Client: The target is a bacterial protein containing a type IV restriction endonuclease Mrr domain. Its site is a mostly helical surface, with aromatic and aliphatic side chains bordered by polar ones. The binder is a nanobody.

Target sequence: MGYSSFTLEKVKKQFNLYEENITLFDNINTQPVSAWLDNFLGIGIPLALSSGTEKAKSEFIIAPILFELNQRNIDHFMIYSGKNFDVDFEQGLNGECDFMLSKGKMTRTIESPIVALIEAKDHDIDKYLGQCVAQMVAAQLFNAQEGLTIDTIFGCVTTGETWQFLKLIEKNLLIDKNRYYINNIALLFGVLQKILDIYL

Starting nanobody: QVQLVETGGGLVQPGGSLKLSCAASGSIVRRLAMGWYRQAPGKQRELVATMFGFVSLISEDSVKGRFTISRDNAKNTVYLQMNSLKPEDTAVYYCNAAEPTPDGENYWGQGTQVTVSS

The two are predicted to dock like this:
């Protein structure tokens, strides 16, 4: 049934993951946003909140943030949006991922290495942690199949307003004790940039 | 540097259509957010539509469903298709290209007048 069939309990059992809640990020350098993003979000956030749908939050909050992040790191990362990521059908590691970040080349096919997965939801972040973790496990497997050794895969479940980060290293699933919020977007950008800095 | 050349403005009757074009030049044009602002007499310049990559936004409920933004990357041209025009759409329309980074440059076209009048 794919990524959406996983609860956190199920994905931990199936893939033998060890969960720990820790502070993932220290010494975060806040990052101001561009005038473009400020203008976009000034309109986009109210539009997304009024409809309340997952798609509106993805389009009007999450995607513009990720694209400015990518522009700040020109030519270092590729973003895949709404793309099927089918890695292991027998283990249920298949289906659509909302956003995937890659250091691969800009091509029509998904290129390794995949470094982060971001899942957009309309509410209830905790309900969807398992889905995100399954995508992170799929990214580990995908990168390994390409002969790559990647120390860390990051994940995020976000409503646009609230951002919950996860980190996967081998079998260790690290869930951030902190959540980040759109009302302090400079701090949120600091966290996002800190993740990307690991792979630069 | 980036240069923006706007065309397609003019006088149109209520209910009519116009298509604005903005041709952009410069080495980094494909990495810029492109969009349209408008400024009616006595008002501040306001965002009408913007796009970057597959992300786009039409800013006002009153223009949703009537205006469409699109981009031809091969021609480095962004378009604003305006349908079902109303007198309140009368404004100078400006093409904008922006670097979506904290200290990024903003580039503006000369503006093209759109007048909707019977």
């Amino acid at each position: 049934m794919g990524y959406s069939s996983f609860t956190l309990e199920k994905v931990k059992k199936q893939f033998n993951l060890y969960e720990e809640n820790i502070t993932l990020f220290d010494n975060i350098n806040t990052q101001p946003v561009s005038a473009w993003l400020d203008n976009f979000l000034g309109i986009g956030i109210p539009l997304a909140l009024s409809s309340g749908t997952e798609k509106a939050k993805s389009e009007f909050i999450i995607a513009p943030i990720l694209f400015e992040l990518n522009q700040r790191n020109i030519d270092h990362f590729m973003i895949y949006s709404g793309k099927n990521f089918d890695v292991d059908f027998e283990q249920g590691l298949n289906g659509e991922c909302d956003f995937m970040l890659s250091k691969g080349k800009m091509t029509r096919t998904i290129e390794s290495p995949i470094v982060a997965l971001i899942e957009a939801k309309d509410h209830d972040i905790d309900k969807y942690l398992g889905q995100c973790v399954a995508q992170m496990v799929a990214a580990q497997l995908f990168n390994a199949q390409e002969g790559l050794t990647i120390d860390t895969i990051f994940g995020c479940v976000t409503t646009g307003e609230t951002w919950q980060f996860l980190k996967l290293i081998e079998k260790n699933l690290l869930i951030d004790k902190n959540r980040y919020y759109i009302n302090n977007i400079a701090l949120l950008f600091g966290v996002l940039q800190k993740i990307l800095d690991i792979y630069l | 540097q980036v240069q923006l050349v706007e065309t397609g403005g003019g006088l149109v009757q209520p209910g009519g259509s116009l298509k604005l074009s903005c041709a952009a030049s410069g080495s980094i044009v494909r990495r810029l957010a492109m969009g349209w602002y408008r400024q009616a007499p006595g008002k501040q310049r306001e965002l009408v539509a913007t796009m970057f990559g597959f992300v786009s936004l039409i800013s006002e409920d009153s223009v949703k469903g009537r205006f469409t933004i699109s981009r031809d990357n091969a021609k480095n041209t962004v378009y604003l298709q305006m349908n079902s025009l109303k007198p309140e759409d009368t404004a100078v329309y400006y093409c904008n290209a922006a670097e979506p980074t904290p200290d990024g440059e903003n580039y503006w076209g000369q503006g093209t007048q759109v007048t909707v009048s019977s």

How do they meet?

Consultant: Every structure and outcome here is a computed prediction, untested by experiment. Numbering runs sequentially along each chain, with no antibody scheme. In CDR2, Phe52, Phe54, Val55 and Leu57 cover a hydrophobic patch that includes target Trp36, Phe40, Phe60 and Phe67. Binder Ala33, Ala98 and Pro100 also gather around Trp36. CDR3 continues past target Gln71 and Arg72, while Arg31 in CDR1 forms a salt bridge with target Asp75.

Client: Is binding lost with R31L/P100R/T101Y?

Consultant: Yes, predicted binding declines, so the starting nanobody remains the working design. No reliable pose emerges. Leucine cannot keep Arg31's salt bridge, and the CDR3 edits put bulky side chains where smaller ones fit against target Gln71. Any of these could contribute.

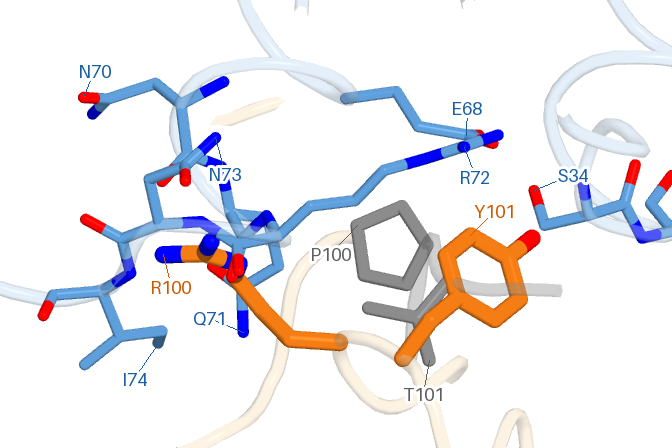
T101Y and P100R overlaid on the earlier pose near target Glu68, Gln71 and Arg72, with old side chains gray, new ones orange and target residues blue. These views use one predicted model apiece and draw its polar contacts as dashes; a bond that most other predictions lack is treated as absent in the text.

Client: Is the F54Y variant's binding stronger or weaker?

Consultant: Stronger, by prediction, and it becomes the working design. Phe54 lies against target Phe67 and Ser81, whereas the tyrosine has no steady partner. Binder Phe52 gains contact with target Phe40, Ala63 and Pro64, though some contacts go, including binder Thr50's hydrogen bond to target Trp36. The added hydroxyl may help indirectly, by changing how CDR2 sits.

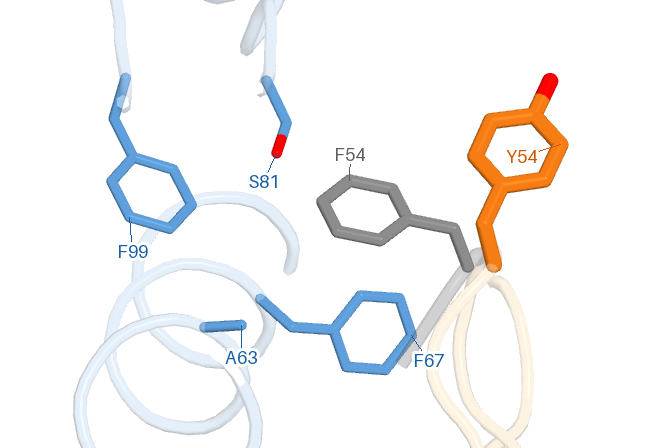
F54Y beside target Ala63, Phe67, Ser81 and Phe99.

Client: Does T101L/N106D leave binding intact?

Consultant: No, it impairs modelled binding, and the pair is dropped. In CDR3, Thr101 touches target Gln71 and Arg72, but leucine keeps only Arg72. Binder Asn106 grazes target Ala35, and aspartate makes no lasting contact. Binder Arg31 regains target Ile74 and Asp75, apparently without making up the difference.

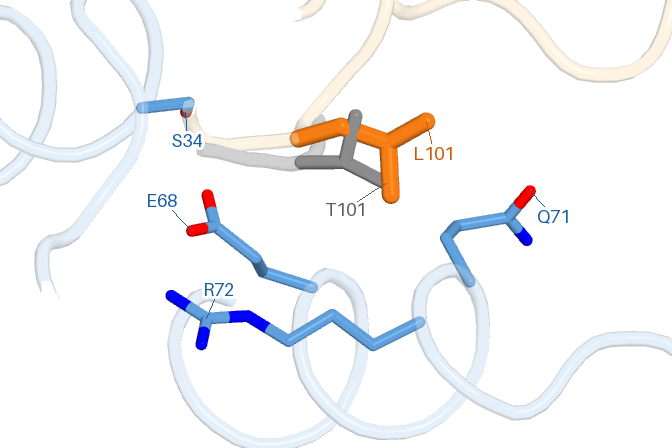
T101L near target Glu68, Gln71 and Arg72.

Client: Good or bad for binding: A33V/P100K?

Consultant: Bad, with a large predicted loss and no dependable pose. Ala33 in CDR1 and Pro100 in CDR3 both rest on target Trp36. A branched valine may crowd that ring, while lysine replaces a compact, rigid residue with a flexible, charged one. Neither is kept.

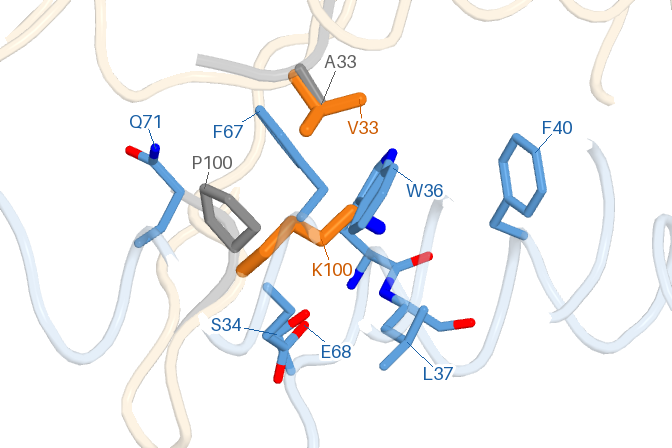
P100K and A33V overlaid on the earlier pose around target Trp36, Phe67 and Glu68.

Client: Does the F52L/P100A variant bind the target more tightly than the working design?

Consultant: No, computed binding is essentially unchanged, so the working design stands. Leu52 keeps target Trp36 and Phe67 and adds Gln71, but gives up Phe40, Ala63 and Pro64. Ala100 retains the proline's target partners Trp36, Glu68 and Gln71, losing Phe67. Smaller nonpolar side chains seem tolerable here, at least together.

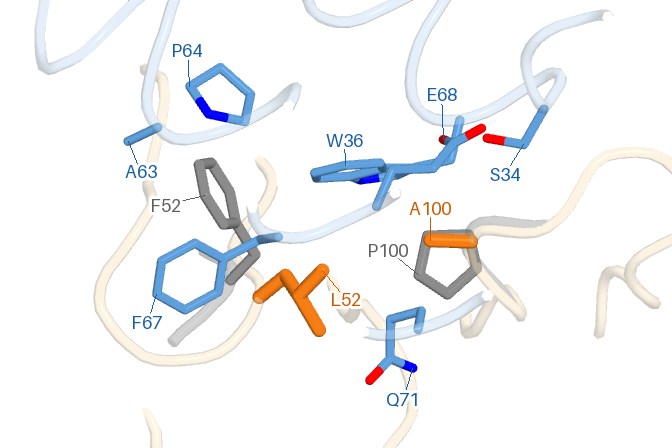
F52L and P100A with target Trp36, Pro64, Phe67 and Gln71.

Client: Is binding lost with S56Q/P100S?

Consultant: Yes, predicted binding declines sharply, and both edits are discarded. Ser56 in CDR2 only brushes target Phe60, while Pro100 sits against target Trp36 and Phe67. A polar, more flexible serine may suit those rings poorly, but the variant cannot be placed reliably, and the longer glutamine could also matter.

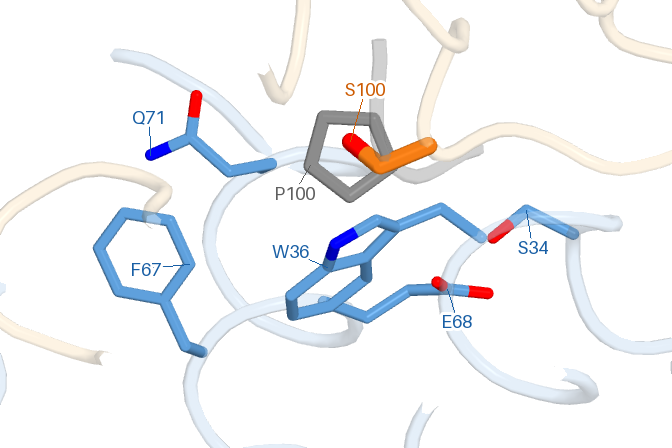
P100S near target Trp36, Phe67, Glu68 and Gln71.

Client: Pick the word for binding with S56T: stronger or weaker?

Consultant: Weaker in the prediction, so serine stays. Threonine's extra methyl adds only a glancing touch on target Phe40 to the one on Phe60, and neighbouring binder Val55 loses target Glu59. Branching may shift the loop unfavorably, even though Arg31's salt bridge returns.

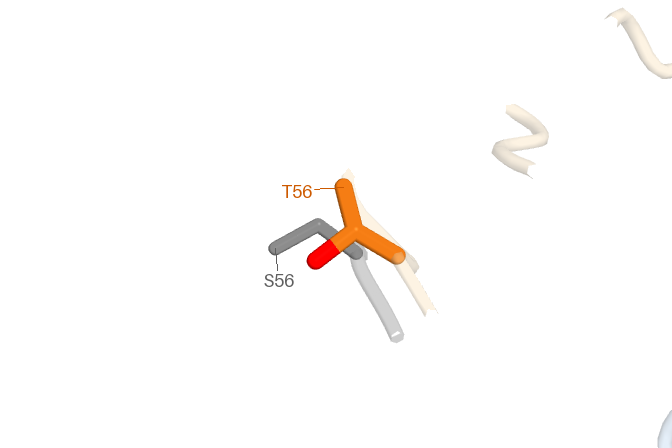
S56T, with no target residue close enough to be drawn.

Client: Does A33G/V55I/P100G leave binding intact?

Consultant: No, it severely impairs predicted binding, leaves the pose uncertain and is set aside. The glycines remove side chains that meet target Trp36 and may loosen their loops. Isoleucine adds bulk where Val55 meets target Glu59. Their effects cannot be separated.

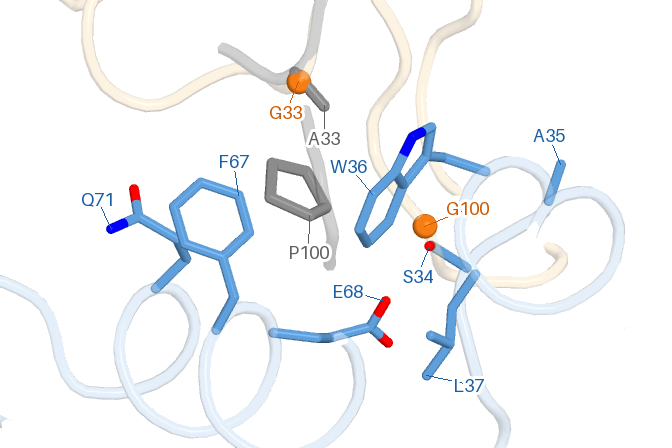
P100G and A33G overlaid on the earlier pose near target Trp36, Phe67 and Gln71.

Client: Is T101L on its own good or bad for binding?

Consultant: Bad, as modelled, so it is not adopted this round. Leucine lies against target Gln71 and Arg72 just as threonine does, and binder Arg31 recovers target Ile74 and Asp75. The contacts do not explain the decline.

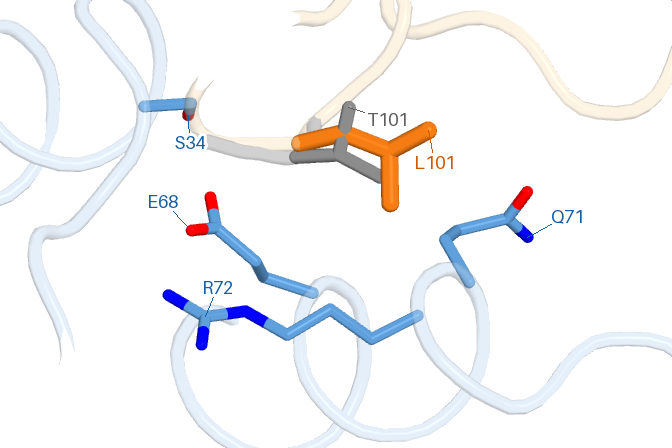
T101L beside target Ser34, Glu68, Gln71 and Arg72.

Client: Does R31K/A98G/P102G make the nanobody bind more tightly than the working design?

Consultant: No, binding is expected to be far weaker, with no trustworthy pose, and nothing carries forward. In the working design, Arg31 has a backbone hydrogen bond to target Gln71 and touches target Met106. Ala98 meets target Trp36, and Pro102 meets target Pro32 and Arg72. Lysine preserves the charge but changes the shape, while the glycines may cost CDR3 both packing and stiffness.

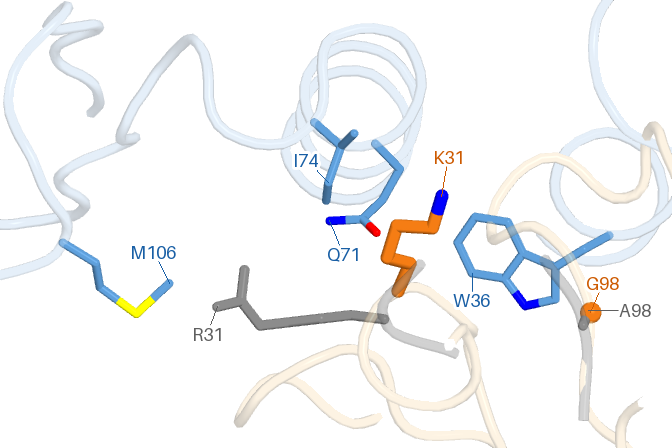
R31K and A98G overlaid on the earlier pose with target Trp36, Gln71, Ile74 and Met106.

Client: Is binding lost with F52N/L57M?

Consultant: Yes, computed binding falls steeply, no clear pose forms, and the pair is rejected. Phe52 spans target Trp36, Phe40, Ala63, Pro64 and Phe67, a nonpolar surface that a small amide probably covers poorly. Methionine may also fit less snugly than Leu57 against target Phe40, Ile43 and Phe60.

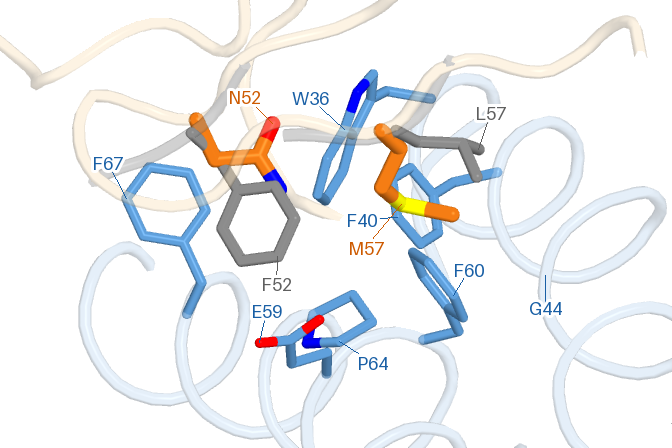
F52N and L57M overlaid on the earlier pose among target Trp36, Phe40, Phe60 and Phe67.

Client: Stronger or weaker with G53N?

Consultant: Much weaker by prediction, without a settled pose, so glycine stays. Gly53 in CDR2 hardly reaches target Phe67. The loop may need backbone angles that glycine adopts easily, or there may be no room for a side chain.

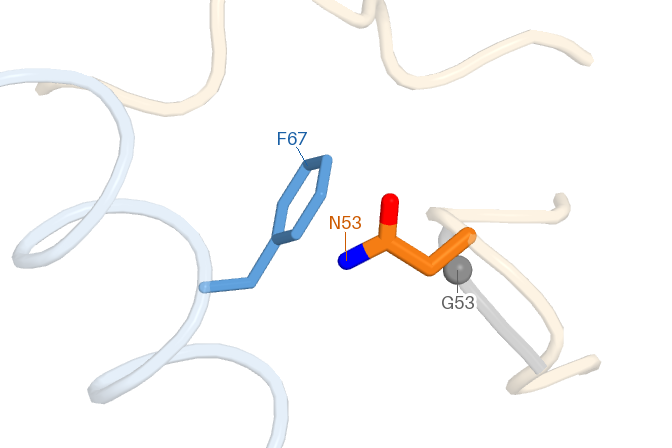
G53N overlaid on the earlier pose beside target Phe67.

Client: Does R30N leave binding intact?

Consultant: Yes, predicted binding is essentially untouched, and the working design stays as it is. Arg30 in CDR1 hydrogen-bonds to the backbone of target Gln71. The shorter asparagine holds no steady contact, while binder Arg31 picks up target Ile74. That hydrogen bond appears dispensable.

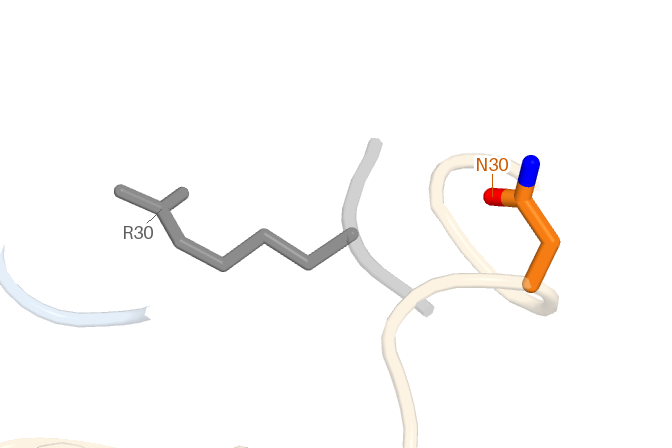
R30N with the old binder overlaid on the new pose and no target residue near enough to be drawn.

Client: Good or bad for binding: R30Q/A33G/L57R?

Consultant: Very bad in the prediction, with no reliable placement, so all are dropped. Arginine brings a charge to where Leu57 meets target Phe40, Ile43 and Phe60, and glycine removes the methyl facing target Trp36. Both seem likelier causes than the edit at position 30, which tolerates asparagine, but none is isolated.

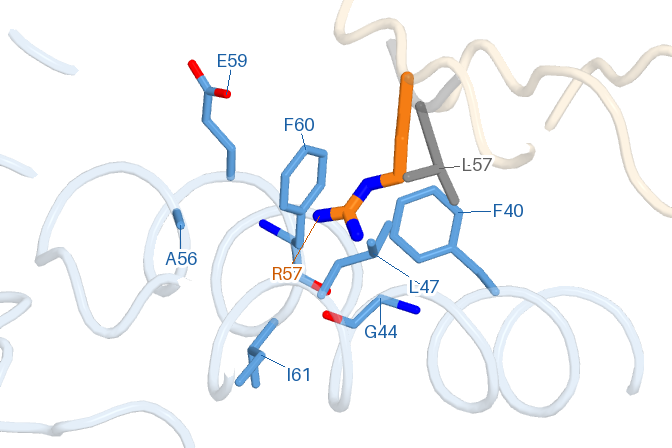
L57R overlaid on the earlier pose near target Phe40, Leu47, Glu59 and Phe60.

Client: Does the V29I/T101L variant bind more tightly than the working design?

Consultant: Yes, it is predicted to bind far more tightly and becomes the working design. Position 29 in CDR1 has no steady target contact before or after, and Leu101 keeps threonine's partners, target Gln71 and Arg72. Binder Arg31 regains target Ile74 and the Asp75 salt bridge. Target Ala63 passes from binder Phe52 to Tyr54, and target Ile43 loses binder Leu47 and Leu57.

Since T101L alone is unfavorable, Ile29 makes the difference in this pairing. It may settle CDR1 from within, but the contacts do not establish that, and its effect without Leu101 is unknown.

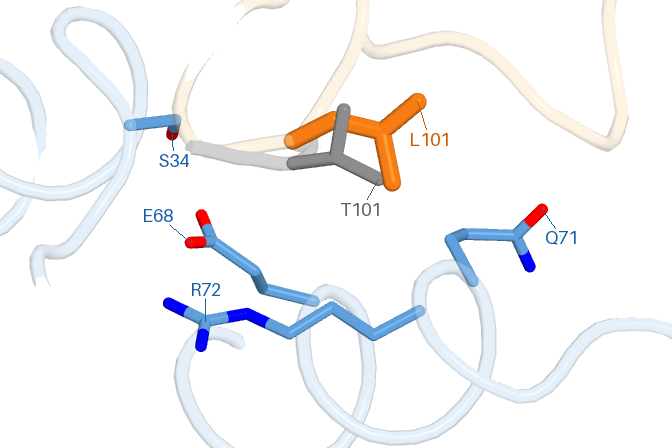
T101L with target Ser34, Glu68, Gln71 and Arg72.

Client: Is binding lost with V55A/L101R?

Consultant: Yes, modelled binding declines greatly, and neither edit is kept. Val55 rests on target Glu59 and Phe60, contacts the shorter alanine loses. Arg101 trades leucine's packing against target Gln71 and Arg72 for faint contact with Ser34, Glu68 and Arg72. Thinner packing in both loops plausibly accounts for the loss.

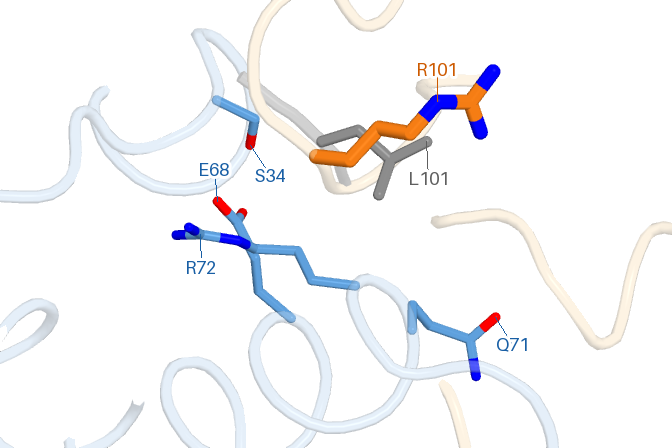
L101R near target Ser34, Glu68, Gln71 and Arg72.

Client: Which word fits binding with R30N/S56T/N106D: stronger or weaker?

Consultant: Stronger, as computed, and all three join the working design. Arg30's contact with target Met106 gives way to Asn30 skimming target Phe67 and Gln71. Thr56 just reaches target Phe60, where serine has no steady contact, and binder position 106 has no steady partner either way. These light contacts do not explain the gain. Each edit appears earlier in a neutral or unfavorable round, so the surrounding sequence seems to matter.

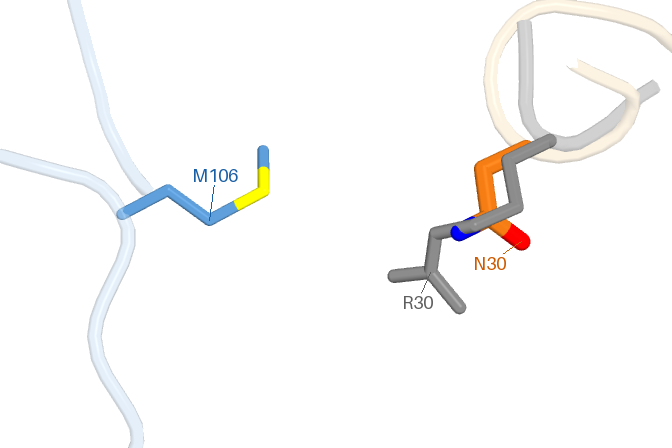
R30N beside target Met106.

Client: Does V55P leave binding intact?

Consultant: No, it badly impairs predicted binding and gives no credible pose, so valine stays against target Glu59 and Phe60. Proline restricts the backbone and removes its amide hydrogen, which could distort this stretch of CDR2.

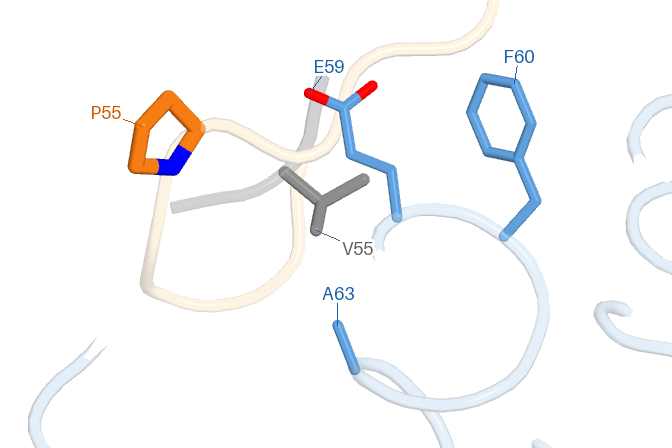
V55P overlaid on the earlier pose near target Glu59, Phe60 and Ala63.

Client: Which design comes out best overall?

Consultant: The one carrying V29I/R30N/F54Y/S56T/T101L/N106D. Its predicted binding is far better than the starting nanobody's, and its interface is modelled with confidence.

Its sequence: QVQLVETGGGLVQPGGSLKLSCAASGSIINRLAMGWYRQAPGKQRELVATMFGYVTLISEDSVKGRFTISRDNAKNTVYLQMNSLKPEDTAVYYCNAAEPLPDGEDYWGQGTQVTVSS

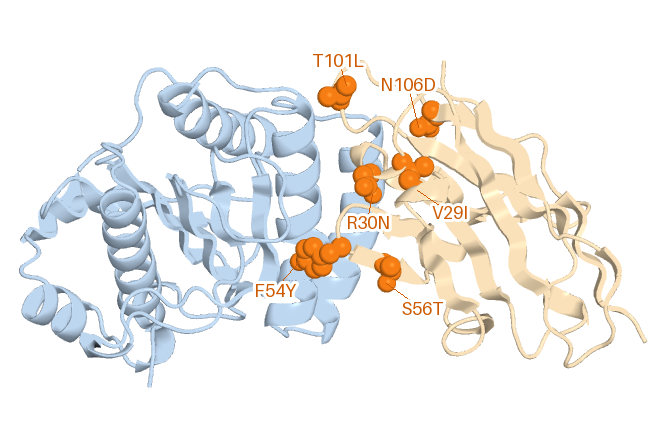
The whole final complex, with the target pale blue, the binder pale orange and side chains that differ from the start as orange spheres.

Client: What does this target want from a binder?

Consultant: The predictions favor a largely hydrophobic CDR2 over the target's aromatic patch. Phe52 covers target Trp36, Phe40, Pro64 and Phe67, Val55 meets target Glu59 and Phe60, and Leu57 lies on target Phe40, Leu47 and Phe60. Tyrosine is preferred at position 54, where in the final design it hydrogen-bonds to target Ser58 and nestles among Glu59, Ala63, Ser81 and Phe99.

Around target Trp36, they favor compact nonpolar residues: binder Ala33, Ala98 and Pro100, with alanine at 100 tolerated alongside Leu52. At the edge, binder Leu101 and Pro102 lie against target Arg72, though the leucine is favored only in designs that also carry Ile29. Binder Arg31 pairs with target Asp75, but that salt bridge also appears in less favored variants.

The predictions argue against replacing Gly53 with asparagine or Val55 with proline. They also disfavor combinations that put charged or polar side chains on the aromatic patch, or swap packing residues for glycine. Positions with little target contact, such as 29, 30, 56 and 106 on the binder, are best judged in combination, because their contacts alone say little about their predicted value.